# Recognition of RimM by a helical minibinder

The target is ribosome maturation factor RimM from Bacteroidales, a protein that helps assemble the small ribosomal subunit. The sequence used here may represent a single domain.

Target sequence: MLKVARILKSNGVEGAVLVSSPDFDLLEITGPVFIDFDGLPVPFFIEDSSPRGIGKYIIKLNDVCSLSDAQEMVGRDIMIDAEDIEDLEESFDYIGWKVYDSGSFLGEVSGVEPIPGNMCLYVKGFEGEVMVPLHEDFIESANPQEQILYLKLPKGLY

The starting binder, 66 residues long: DIREILLELASQGNFFEAFRRLREMAKGMSWEEYRSLKRELYPEFRELFREFRREWRERRREEEEQ

The two are predicted to dock like this:
Amino acid sequence: MLKVARILKSNGVEGAVLVSSPDFDLLEITGPVFIDFDGLPVPFFIEDSSPRGIGKYIIKLNDVCSLSDAQEMVGRDIMIDAEDIEDLEESFDYIGWKVYDSGSFLGEVSGVEPIPGNMCLYVKGFEGEVMVPLHEDFIESANPQEQILYLKLPKGLY
Amino acid sequence: DIREILLELASQGNFFEAFRRLREMAKGMSWEEYRSLKRELYPEFRELFREFRREWRERRREEEEQ
Repeated sequence: MLKVARILKSNGVEGAVLVSSPDFDLLEITGPVFIDFDGLPVPFFIEDSSPRGIGKYIIKLNDVCSLSDAQEMVGRDIMIDAEDIEDLEESFDYIGWKVYDSGSFLGEVSGVEPIPGNMCLYVKGFEGEVMVPLHEDFIESANPQEQILYLKLPKGLY
Repeated sequence: DIREILLELASQGNFFEAFRRLREMAKGMSWEEYRSLKRELYPEFRELFREFRREWRERRREEEEQ
């Protein structure tokens, strides 16, 4: 098990939490995570992850649905199987994910252009394919269970 | 049926072994096949996690009453 984040506080009344993950991109975690309850790894899936500054995220864990549920998590570590880290770093891409721009469906990811410091997605919709820069500032949230990426892109970017 | 084997391991609470086996099988799969298998399995694992957490909370409550 490898620690990837620390839960800092509850966020809102619907069970979301603010987490610190300075070394890992939580947007790329699609598999199970484990929260350490005094040495017992309790499993969850991340249902939504939203970047909130450097190394910080608001996440929604499955079945954590109230302020009370979220408060139970505060101060605890989020862990993953160390072997899953290798899979994340080597194989993660957004291929096949649905992409929304400001609530409107843009298309499905058909490819990735790995430009250093400026990764871009090719997103194929019914009217054609567009190239979209994937910058943290443009990401509203990601739902890895449904493979949906919610973006808010600058006007005129495509 | 590999899906049934993985679900049986998970239902016994042996999640690490279930995911280890999934990763070993993935070595023989295309990326698309692996994603498709995970898409089928993760909803089932999500339900098994919920059952595990329910039982865990019950045990914790009992321990606190001692």

The site centres on target strands bearing the nonpolar residues F34, F37 and L40 through F44, with P32 and F45 in adjoining loops. It also includes acidic residues such as D63, E72, D81, E83, D84 and D93. The starting binder meets this surface with its second and third helices, setting aromatic rings against the nonpolar part and arginines against the acids.

Every structure and binding outcome described here is computed rather than measured. Each mutant is made from, and compared with, the best design so far, called the baseline.

## 1. Position 38

Changing K to L at binder position 38 makes the design rank far lower. In the baseline this third-helix lysine only grazes target T30, yet the mutant cannot be placed reliably on the target. So faint a contact does not explain the loss. K38 stays.

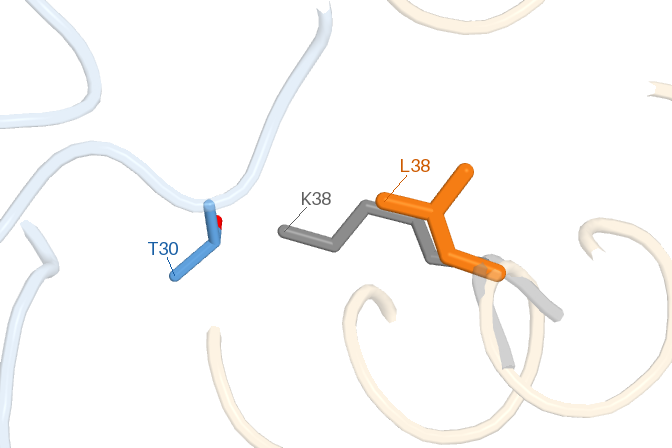
K to L at position 38, overlaid on the baseline pose, with the old side chain gray, the new one orange and target T30 blue. Only one of the repeated predictions is pictured each time, with dashes for its possible hydrogen bonds; some don't hold up in repeat predictions, and the text doesn't count them.

## 2. Positions 46, 52 and 53

This mutant combines R to H at position 46, F to H at position 52 and R to Q at position 53, and is predicted to bind much more weakly. All lie in the third helix. In the baseline, R46 rests on target F45 and hydrogen bonds to Q145, while F52 covers target V42 and P43. Binder R53 lies against target V42 and F44, hydrogen bonds to the P43 backbone and forms a salt bridge with D63.

The mutant has no dependable pose and is discarded. Losing both positive charge and nonpolar surface is a plausible cause, but no single substitution can be blamed.

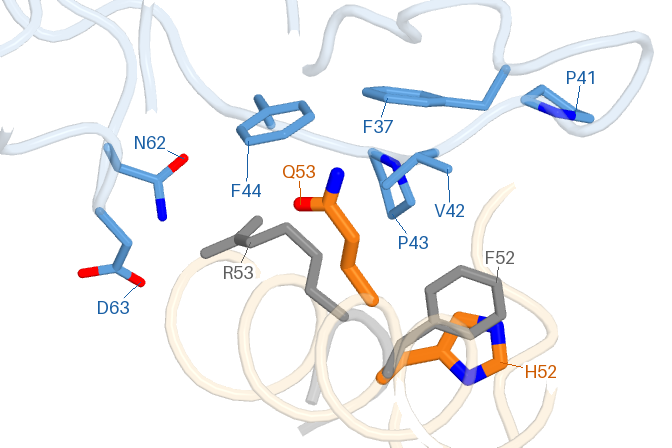
R to Q at position 53 and F to H at position 52, overlaid on the baseline pose near target V42, P43, F44 and D63.

## 3. Position 52

With F to W at position 52, the modelled interface improves. Tryptophan keeps the contacts with target V42 and P43 and also reaches L40. Its larger ring system probably buries more of this nonpolar strand. The mutant becomes the baseline.

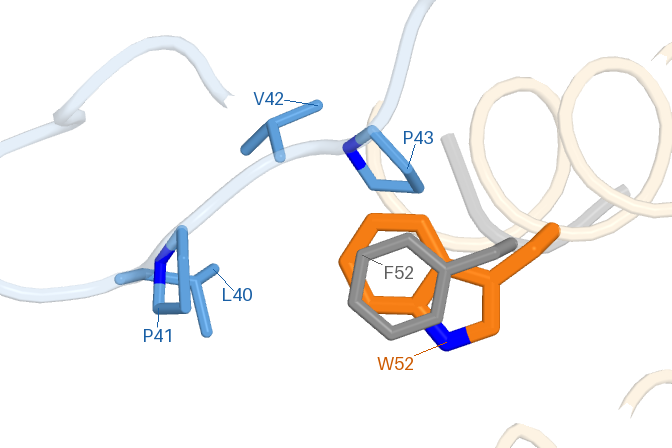
F to W at position 52, beside target L40, P41, V42 and P43.

## 4. Position 52

Substituting W to Y at position 52 is predicted to weaken binding. Tyrosine retains target P43 but loses L40 and V42, and elsewhere binder W31 parts from target S91. Since phenylalanine also reaches V42, size may be only part of the explanation: the hydroxyl may suit these nonpolar surroundings poorly. W52 is kept.

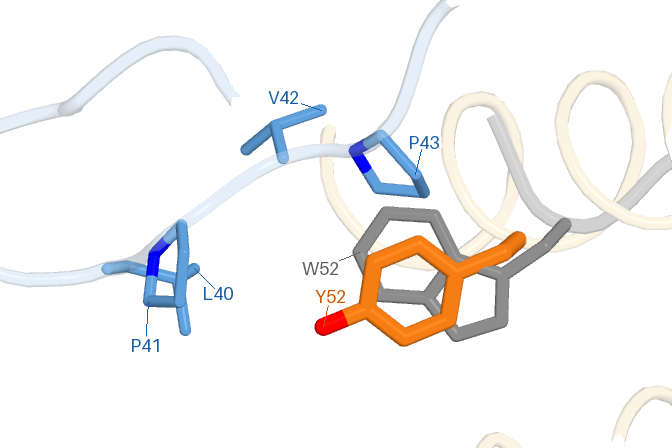
W to Y at position 52, with target L40 through P43.

## 5. Position 39

The mutant with R to E at position 39 ranks lower. In the current baseline, this third-helix arginine merely brushes target Q147, and glutamate finds no lasting partner. Binder R35 also loses its salt bridge to target D93, and W31 its contact with target S91. Reversing the charge near an acidic region may unsettle this end of the helix. R39 remains.

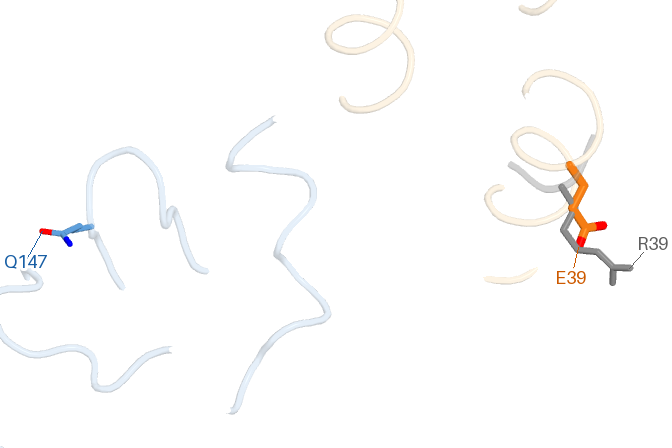
R to E at position 39, near target Q147.

## 6. Position 21

R to L at position 21 leaves the ranking about the same. Neither side chain at this second-helix position makes a persistent contact with the target, which fits the neutral result. The baseline is unchanged.

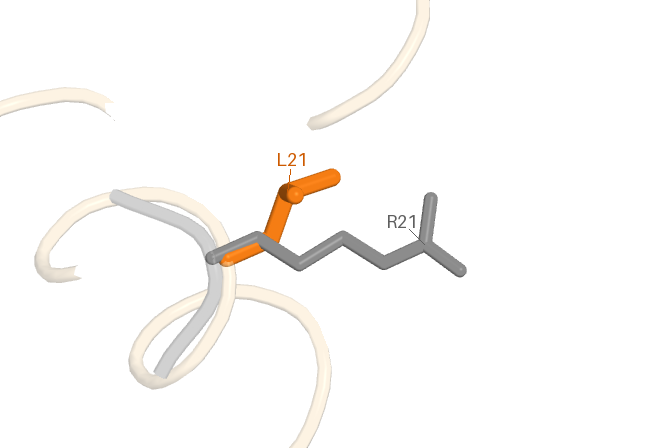
R to L at position 21, with no target residue close enough to show.

## 7. Position 31

Predicted binding is essentially unchanged by W to Q at position 31. The tryptophan, early in the third helix, lies against target E90 and S91, whereas glutamine only skims S91 and D93. The large ring apparently contributes little against this polar loop. The substitution is not adopted.

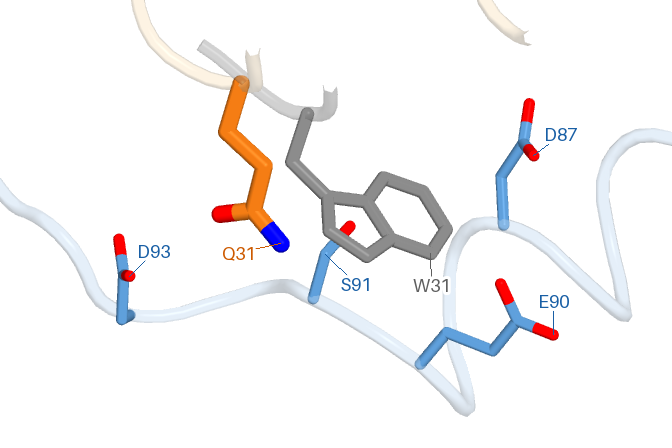
W to Q at position 31, with target D87, E90, S91 and D93.

## 8. Position 56

W to L at position 56 makes the design far less likely to bind, by the model. This third-helix tryptophan covers target F37, L40 and V42, and with leucine no reliable pose emerges. Leucine is also hydrophobic, but is probably too small to span the patch. W56 stays.

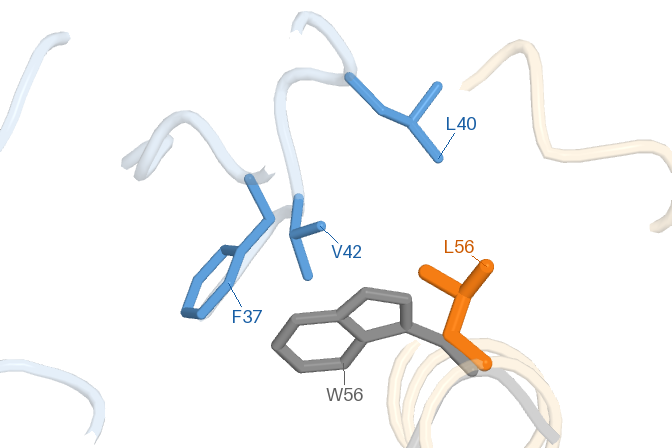
W to L at position 56, with target F37, L40 and V42.

## 9. Positions 19, 39 and 64

Together, F to L at position 19, R to E at position 39 and E to P at position 64 rank lower than the baseline. In the second helix, L19 keeps the contact with target P32 and adds F34. Position 64, late in the third helix, has no stable target contact before or after. E39 gives up the light touch on target Q147, and the bridge from binder R35 to target D93 disappears again.

The resemblance to mutant 5 suggests that E39 contributes, although this comparison cannot separate the substitutions. The combination is set aside.

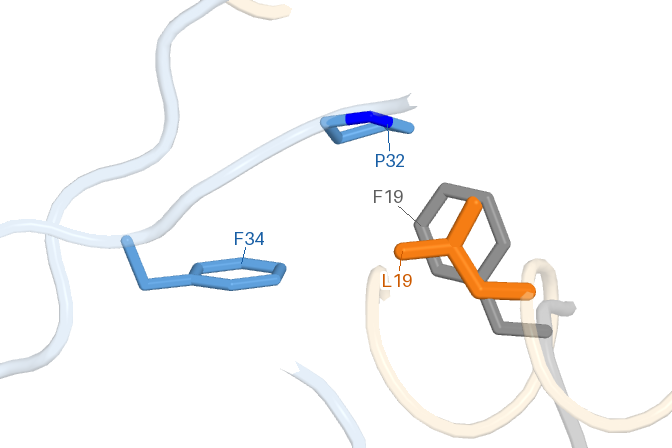
F to L at position 19, beside target P32 and F34.

## 10. Position 45

The design ranks about level with the baseline after F to L at position 45. Either side chain at this third-helix position rests against the target's own F45, and in the mutant binder F15 gains a contact with target F34. Nonpolar contact seems sufficient here, without an aromatic ring. The baseline keeps its phenylalanine.

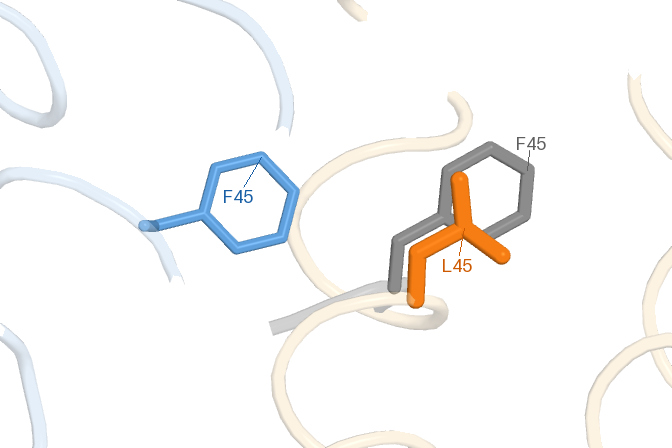
F to L at binder position 45, with target F45.

## 11. Position 56

With W to Y at position 56, the modelled interface deteriorates sharply. The baseline's tryptophan lies across target F37, L40 and V42, but the tyrosine mutant has no trustworthy placement. Taken with mutant 8, this suggests that the patch needs the breadth of an indole ring, beyond aromatic or hydrophobic character alone. W56 is retained.

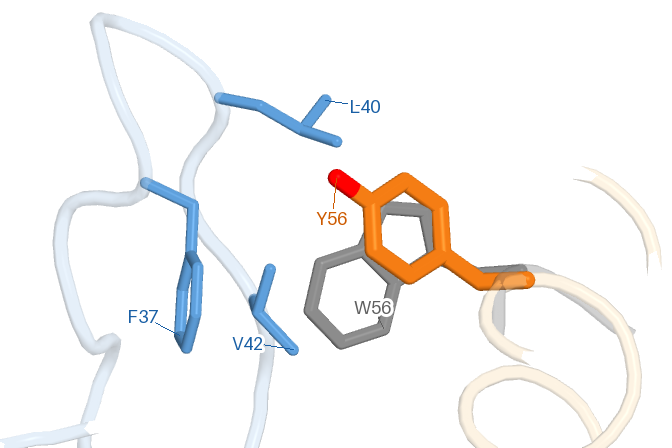
W to Y at position 56, overlaid on the baseline pose beside target F37, L40 and V42.

## 12. Position 31

W to H at position 31 makes no appreciable difference to the ranking. Histidine gives up target E90, keeps S91, and both touches and hydrogen bonds to D93. Binder R35 also gains a hydrogen bond to the backbone of target I95. New hydrogen bonds need not bring a net benefit, perhaps because they replace bonds to water. The baseline stands.

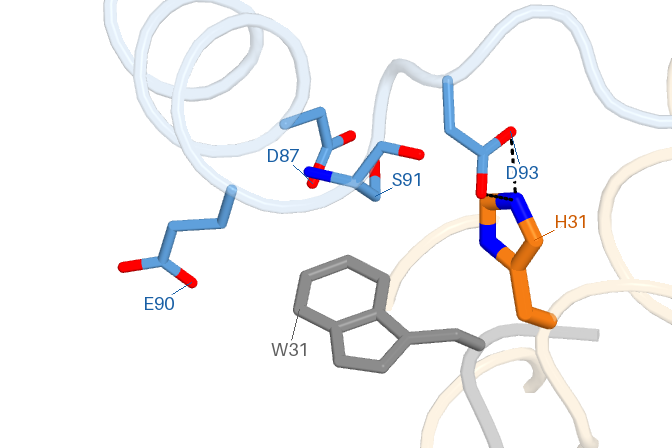
W to H at position 31, near target D87, E90, S91 and D93.

## 13. Position 19

On its own, F to L at position 19 is predicted to strengthen binding. Leucine holds target P32 and adds F34, which binder F15 now reaches too. The smaller, branched side chain may let the second helix settle more snugly on this surface. This mutant becomes the baseline, and its result implies that the accompanying substitutions masked a useful change in mutant 9.

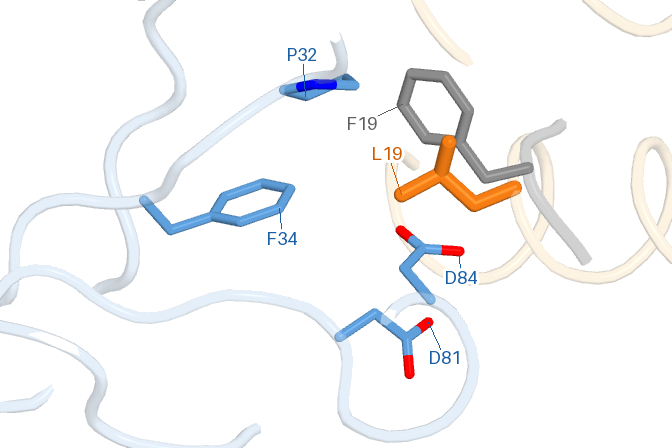
F to L at position 19, with target P32, F34, D81 and D84.

## 14. Position 53

The mutant carrying R to M at position 53 ranks far lower. Arginine combines packing against target V42 and F44 with a hydrogen bond to the P43 backbone and a salt bridge to D63. Methionine can offer a similar nonpolar stem but cannot replace those polar interactions, a likely reason why the mutant lacks a reliable pose. Losing R53 may also be enough to account for mutant 2. The arginine stays.

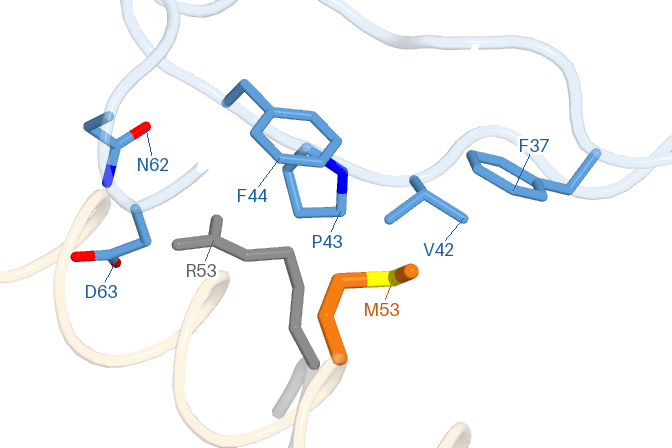
R to M at position 53, overlaid on the baseline pose near target V42, P43, F44 and D63.

## 15. Positions 1, 2 and 8

Combining D to S at position 1, I to V at position 2 and E to R at position 8 leaves predicted binding much as it is. These residues, at the amino terminus and in the first helix, have no sustained target contact in either design. Binder R39 comes close to the like-charged target K98, without an evident net cost. None of the substitutions is carried forward.

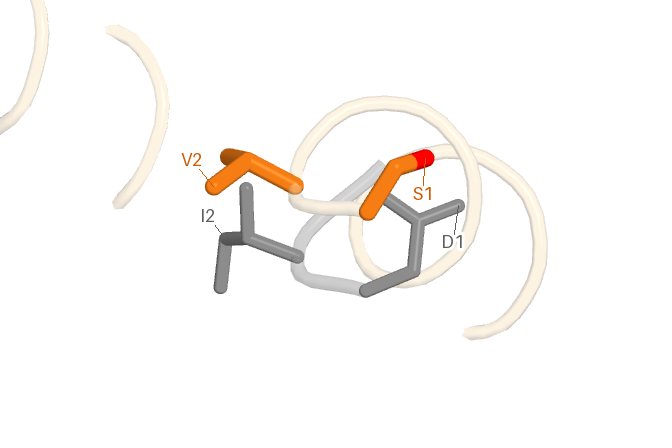
D to S at position 1 and I to V at position 2, with no target residue near enough to draw.

## 16. Positions 16, 20 and 25

A mutant with F to L at position 16, R to A at position 20 and M to Q at position 25 is predicted to bind more tightly. All are in the second helix. L16 keeps the contacts with target M1 and F34 and exchanges P41 for D81, while positions 20 and 25 have no regular target partner before or after.

A better fit at position 16 is plausible, but the others could act through the helix itself, so the gain belongs to the set. All three enter the baseline.

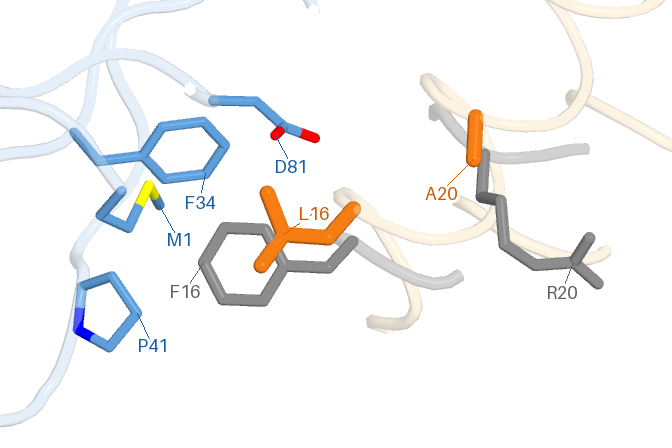
F to L at position 16 and R to A at position 20, with target M1, F34, P41 and D81.

## 17. Position 56

In this baseline, W to L at position 56 ranks lower. Leucine touches target L40 but loses F37 and V42, supporting the idea that reach matters here. The penalty is milder than in mutant 8 and a pose survives, perhaps because the altered second helix helps hold the binder in place. W56 is kept.

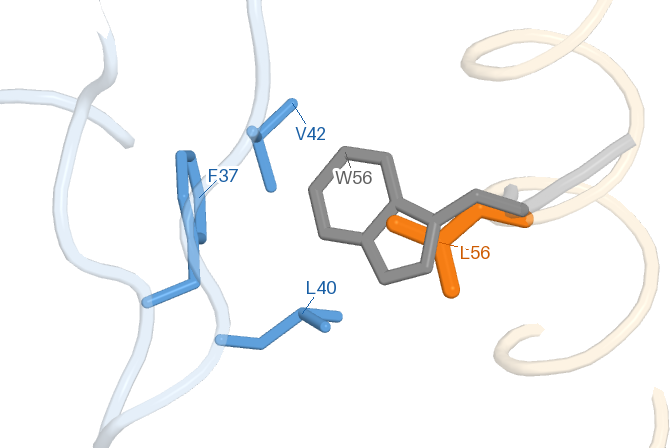
W to L at position 56, beside target F37, L40 and V42.

## 18. Position 39

Applied to the present baseline, R to E at position 39 is again predicted to weaken binding. Arginine lies against target Q147, whereas glutamate has no stable contact. Binder R35 loses both its salt bridge to target D93 and its hydrogen bond to the I95 backbone, and binder R46 leaves target N62. The D93 bridge breaks in every mutant carrying E39, suggesting that the substitution acts partly through its neighbours. It is rejected.

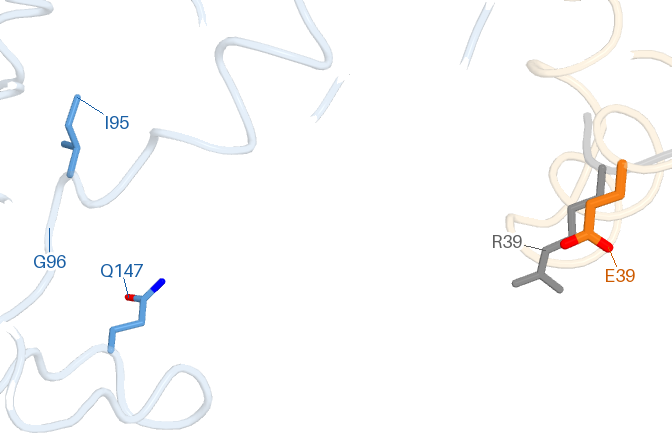
R to E at position 39, with target I95, G96 and Q147.

## The final design and the preferences of the site

The best design is mutant 16, which ranks far higher than the start and has a confidently predicted interface. It carries F to L at positions 16 and 19, R to A at position 20, M to Q at position 25 and F to W at position 52.

Final sequence: DIREILLELASQGNFLEALARLREQAKGMSWEEYRSLKRELYPEFRELFREWRREWRERRREEEEQ

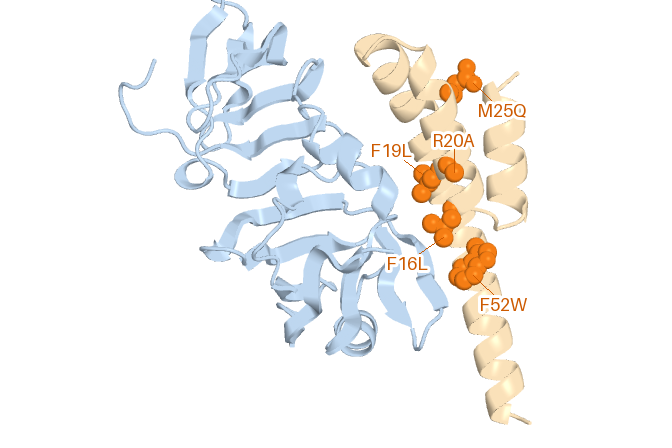
The final complex, with the target pale blue, the binder pale orange and the side chains that differ from the start as orange spheres.

The predictions favor broad nonpolar side chains over target F37, L40, V42 and P43, with tryptophan preferred at binder positions 52 and 56. Near target P32 and F34 they favor the smaller leucine at position 19, and support leucine at 16 in company with A20 and Q25. Binder F15, Y42 and F49 complete the nonpolar face but are untested, while position 45 accepts phenylalanine or leucine.

Among charged residues, the predictions favor arginine at 53, which joins packing to backbone recognition and a salt bridge, along with keeping R39 and K38. Binder R23, R35, R50 and R60 also pair with target acids in the model, though their individual worth is unknown. Position 31 and the tested positions 1, 2, 8 and 21 tolerate change without gain. The changes to avoid, by the model, are smaller side chains at 52 or 56, loss of the arginine at 53, an acid at 39 and leucine at 38.